# Shaping a minibinder against 5-hydroxyisourate hydrolase

The target, 5-hydroxyisourate hydrolase from Mycosphaerellales: MADSPRPFITCHVLDTVAGKPGPGIAVHLRLLSPLPYPTNSSSEPYLWTAKTNSDGRVTGWEPSPPSSSSSSSPPSSSSAEPTELNAVVAQLKRELNEEEQMLFSLTFETEKYYGKGKTFWPEVELRFAAQRGEAHYHVPLLLGPWSYTTYRGS

The starting binder, 64 residues long: MKIKMKLYISKDEEENVYSVLLVIEIEIGGRSYRIVFLFEYDDDDGDNEIKNLVIVIEEFEDDQ

The binder lays its β-strands over target strands bearing Leu14, Arg57, Leu142 and Thr149, while its loops reach toward the target's Arg6 and C-terminal Ser154. Every structure and outcome here comes from computation, not from measurement. Each design is compared with the reference, the best one so far, beginning with the starting binder.

## The binder's sheet and its borders

Would L38M be preferred over the reference for engaging the target? Yes, it is predicted to bind better. On the binder's third strand, Leu38 rests against target Leu14 and Tyr151. Methionine keeps Leu14 and trades Tyr151 for Leu142, while binder Glu40 gains hydrogen bonds to target Ser154. A flexible, unbranched chain may fit better between the two leucines. L38M is carried forward.

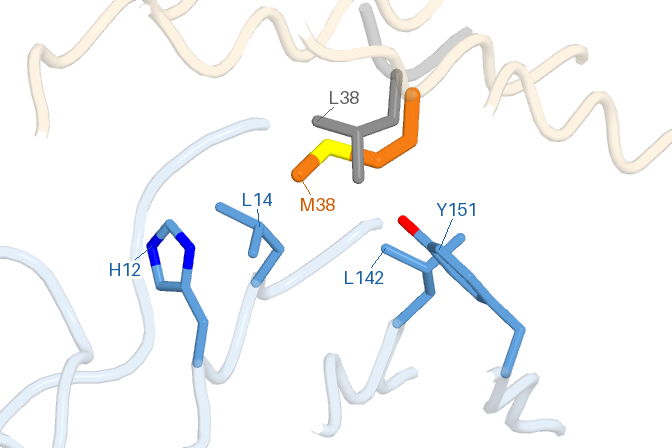
L38M near target Leu14, Leu142 and Tyr151, with the old side chain gray, the new one orange and target residues blue. These views use one predicted model apiece and draw its polar contacts as dashes; only those that persist from model to model count as bonds in the text.

What would you expect from E14F/S19E? Expect far weaker binding, by prediction. In the reference, the binder's loop residue Glu14 only grazes target Ser4 and Arg6, and Ser19, on the second strand, hydrogen-bonds to target Arg57. The variant has no reliable modelled placement, so this design alone cannot show which change is responsible.

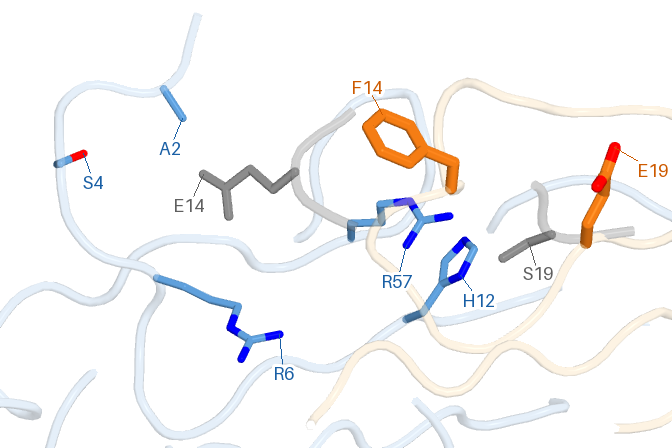
E14F/S19E laid onto the reference pose, near target Ser4, Arg6 and Arg57.

Should N52Y be considered a downgrade? Yes, a predicted downgrade. The binder's loop residue Asn52 touches target Gly153 and hydrogen-bonds to Ser154. Tyrosine lies against Tyr151, Gly153 and Ser154 but lacks that bond, and binder Glu40 stops packing against Ser154. The target's tail seems to suit a compact polar partner.

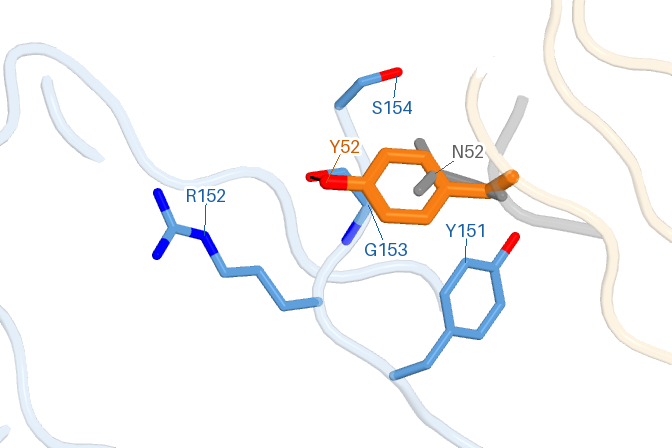
N52Y beside target Tyr151, Gly153 and Ser154.

Would S19K be preferred? No, the reference is predicted to bind better. The binder gives up serine's hydrogen bond to target Arg57 and puts a positive charge beside it. Repulsion is plausible, but the design with glutamate here also fares poorly, so side-chain length may matter too.

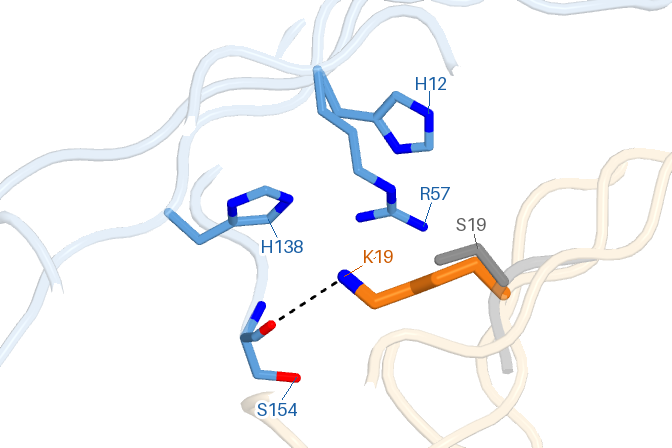
S19K near target His12, Arg57 and His138.

What should we expect if V56T is applied? Expect roughly unchanged binding in the model. On the binder's fifth strand, valine and threonine both sit against target Thr149. Their similar branched shapes probably make them interchangeable. The reference keeps valine.

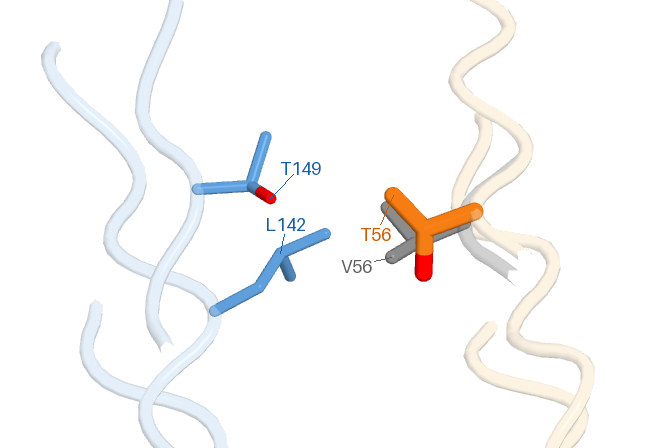
V56T with target Leu142 and Thr149.

## The binder loop facing target Arg6

Is E15N a step down from the reference? No, it is essentially a lateral move in predicted binding. Binder Glu15 forms a salt bridge with target Arg6, and asparagine substitutes a neutral hydrogen bond. The charge pairing appears dispensable, and the change is not kept.

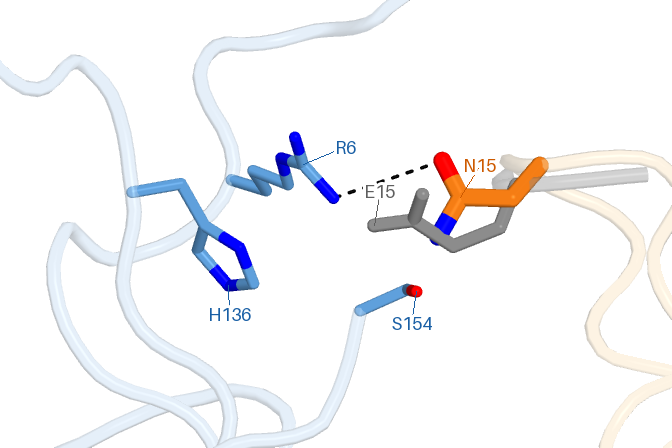
E15N near target Arg6, His136 and Ser154.

Would D12R/E15R engage the target better? No, neither it nor the reference has a predicted edge. The binder loses its salt bridges from Asp12 to target Arg57 and from Glu15 to target Arg6. Both new arginines sit near positive charges, though Arg12 also packs against target His138. That contact may compensate, or water may screen these loop charges. The reference stands.

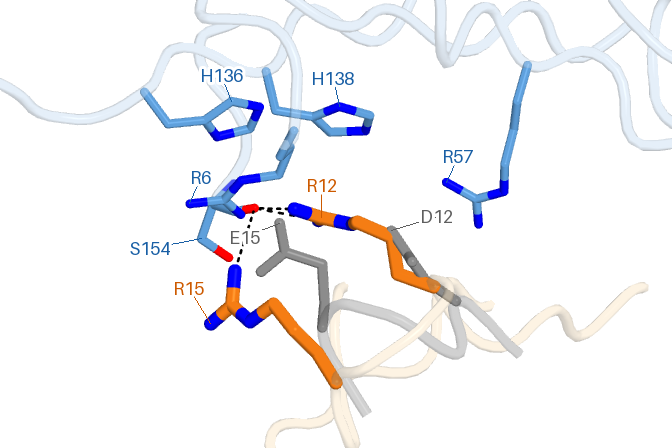
D12R/E15R near target Arg6, Arg57 and His138.

What would you expect from E14T/E15M? Expect about the same computed binding. Binder Thr14, like the glutamate before it, scarcely reaches target Arg6, while Met15 leans against that arginine in place of the salt bridge. This again suggests that position 15 needs no charge. Neither change is kept.

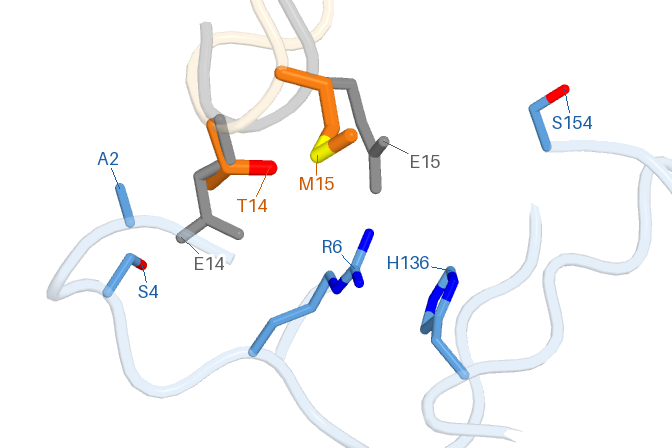
E14T/E15M near target Ser4 and Arg6.

Should E14F on its own count as a downgrade? No, it is a predicted upgrade. Where binder Glu14 makes only glancing contact, phenylalanine settles against target Arg6, Pro7 and Thr59. Binder Glu13 gains a hydrogen bond to Thr59, and the backbone of binder Ser10 gains one to target Arg57. The ring probably anchors the loop by covering the proline and the nonpolar parts of its neighbors. E14F joins the reference, and S19E becomes the likely cause of the earlier pair's poor showing.

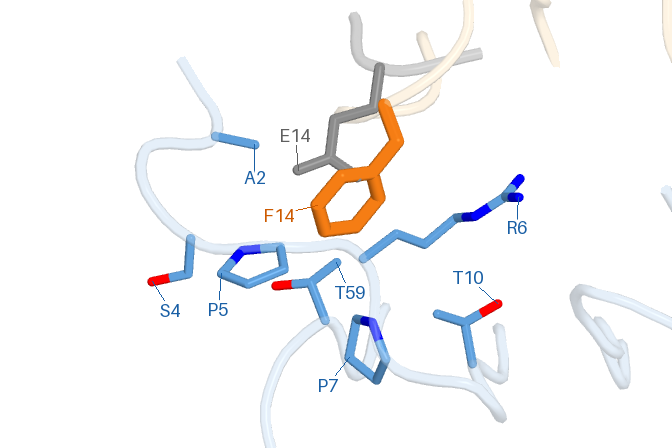
E14F with target Arg6, Pro7 and Thr59.

Would E13H/F14Y be preferred over this reference? No, the two are predicted to bind alike. Binder His13 loses glutamate's hydrogen bond to target Thr59 and hardly touches it. Tyr14 keeps the ring's contacts with target Arg6, Pro7 and Thr59 and adds a bond to the Thr59 backbone. The effects may cancel, or both may be small. The reference stays.

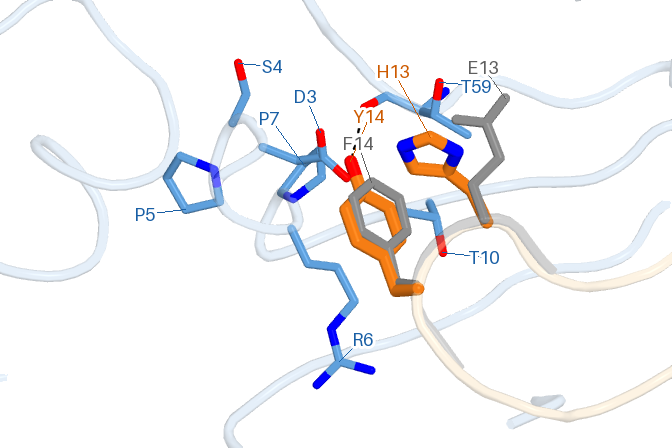
E13H/F14Y near target Arg6, Pro7 and Thr59.

## Across the binder's strands and back to the loop

What would you expect if L21A is applied? Expect weaker binding, according to the model. Leu21, on the binder's second strand, covers target Leu14 and Gly19. Alanine reaches only Leu14, and binder Met38 loses its contact with that leucine. New hydrogen bonds from binder Lys6 and Tyr8 apparently cannot make up for the thinner hydrophobic center.

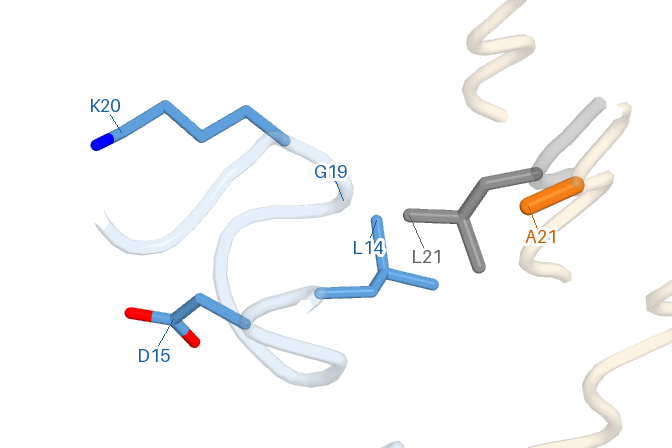
L21A with target Leu14 and Gly19.

Is E58I a downgrade? No, the prediction is a sideways move. Glu58, on the binder's fifth strand, hydrogen-bonds to target Ser147, which isoleucine merely brushes. That bond may contribute little, or a new one from binder Lys6 to the backbone of target Ala18 may offset it. Glutamate stays.

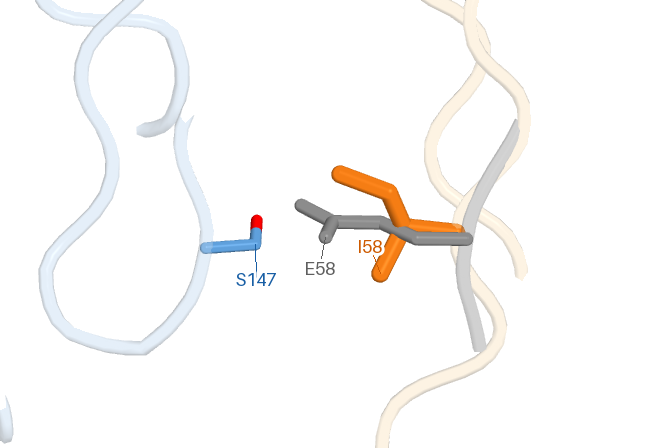
E58I beside target Ser147.

Would S10G/S32N be preferred for engaging the target? Yes, it is expected to bind better. On the binder's first strand, Gly10 loses serine's side-chain hydrogen bond to target Arg57 but keeps the backbone one, and binder Tyr8 gains packing against target His12 and Asp55. Position 32, on the third strand, has no lasting target contact before or after. Glycine may let the first strand nestle closer, but neither change is tested alone. Both are carried forward.

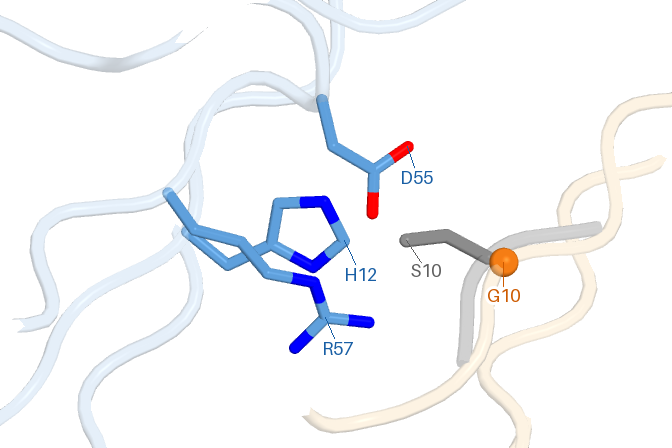
S10G near target His12, Asp55 and Arg57.

What would you expect from E15R alone? Expect little change in predicted binding. The binder's salt bridge to target Arg6 becomes a meeting of like charges, and binder Phe14 loses touch with target Ala2. As with asparagine and methionine, position 15 seems indifferent to charge. The change is not kept.

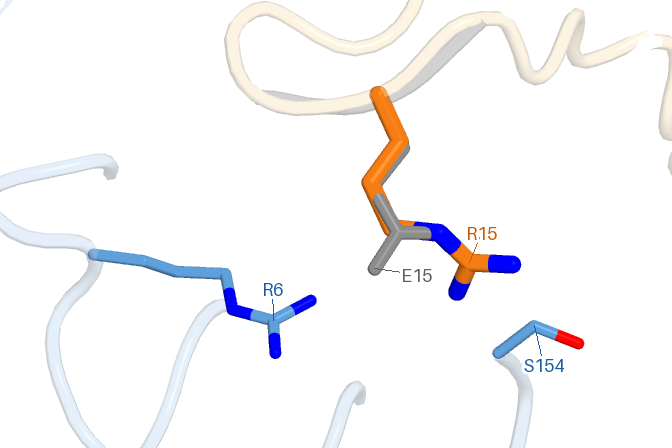
E15R near target Arg6 and Ser154.

Should Y8W be considered a downgrade? No, it is level in the predictions. Tyr8, on the binder's first strand, lies against target His12, Leu14, Pro21 and Asp55 and hydrogen-bonds to Asp55. Tryptophan keeps that packing and adds target Lys20 but loses the bond, plausibly an even trade. Tyrosine remains.

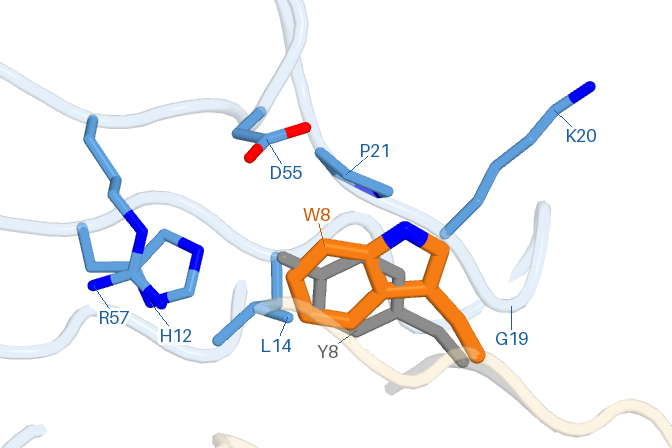
Y8W among target His12, Leu14, Lys20, Pro21 and Asp55.

Would Y8W/E15R together be preferred? No, neither this design nor the reference is predicted to bind better. Binder Trp8 again swaps the Asp55 bond for contact with target Lys20. Binder Arg15, near target Arg6, now hydrogen-bonds to the backbone of target Ser154, while binder Glu40 loses its own bond to that backbone. These look like balanced exchanges, and the reference stands.

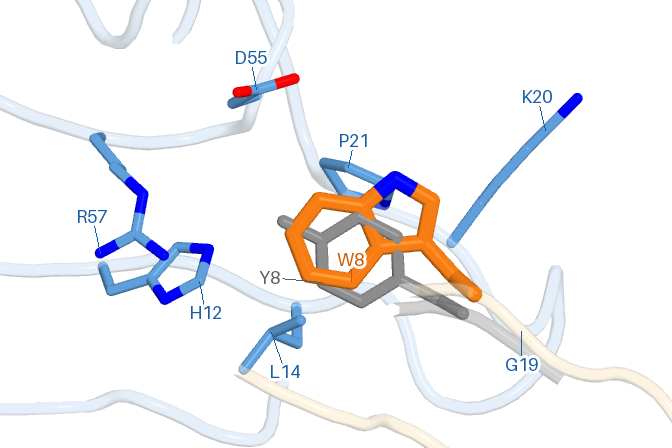
Y8W from the Y8W/E15R design, with target His12, Lys20, Pro21 and Asp55.

What would you expect from V36W/M38F? Expect weaker binding in the model. On the binder's third strand, Trp36 keeps valine's contact with target Thr16 and adds Leu142, while Phe38 keeps methionine's with Leu14 and Leu142 and adds Tyr151. Yet binder Ser19 loses its bond to target Arg57, and binder Val54 parts from Tyr151. Two large rings may shift the sheet, though neither can be blamed individually.

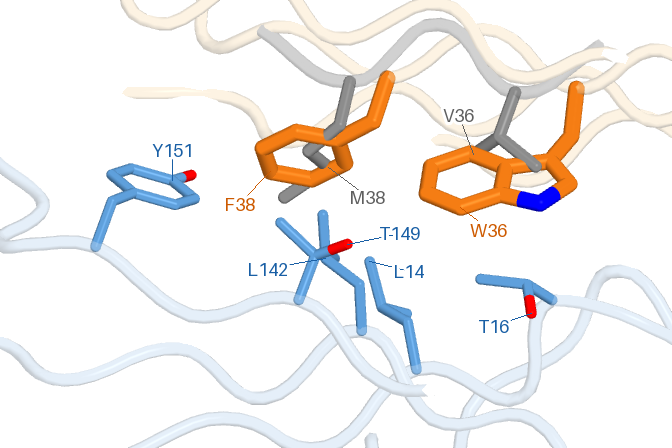
V36W/M38F near target Leu14, Thr16, Leu142 and Tyr151.

## The whole interface

The best design combines S10G/E14F/S32N/L38M. It is predicted to bind far better than the starting binder, with a confidently modelled interface.

Its sequence: MKIKMKLYIGKDEFENVYSVLLVIEIEIGGRNYRIVFMFEYDDDDGDNEIKNLVIVIEEFEDDQ

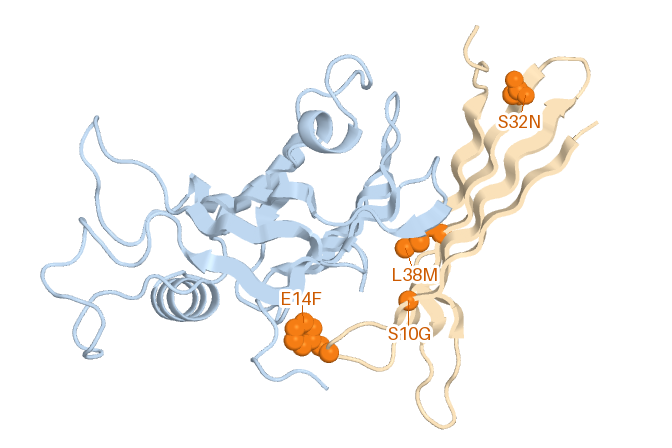
The final complex, with the target pale blue, the binder pale orange and side chains that differ from the start as orange spheres.

What does this target want from a binder? The predictions favor a hydrophobic center over target Leu14 and Leu142, made by leucine at binder position 21 and methionine at 38. They favor aromatic rings at binder position 14, against target Arg6, Pro7 and Thr59, and accommodate tyrosine or tryptophan at 8, against target His12 and Pro21. Small polar residues suit binder positions 19 and 52, where serine bonds to target Arg57 and asparagine to target Ser154. Glycine at 10 is favored in the company of Asn32.

Binder positions 15, 56 and 58 tolerate the substitutions tried, and the loop's salt bridges appear optional. The predictions argue against long charged side chains at 19, alanine at 21, tyrosine at 52, and large rings at 36 and 38 together.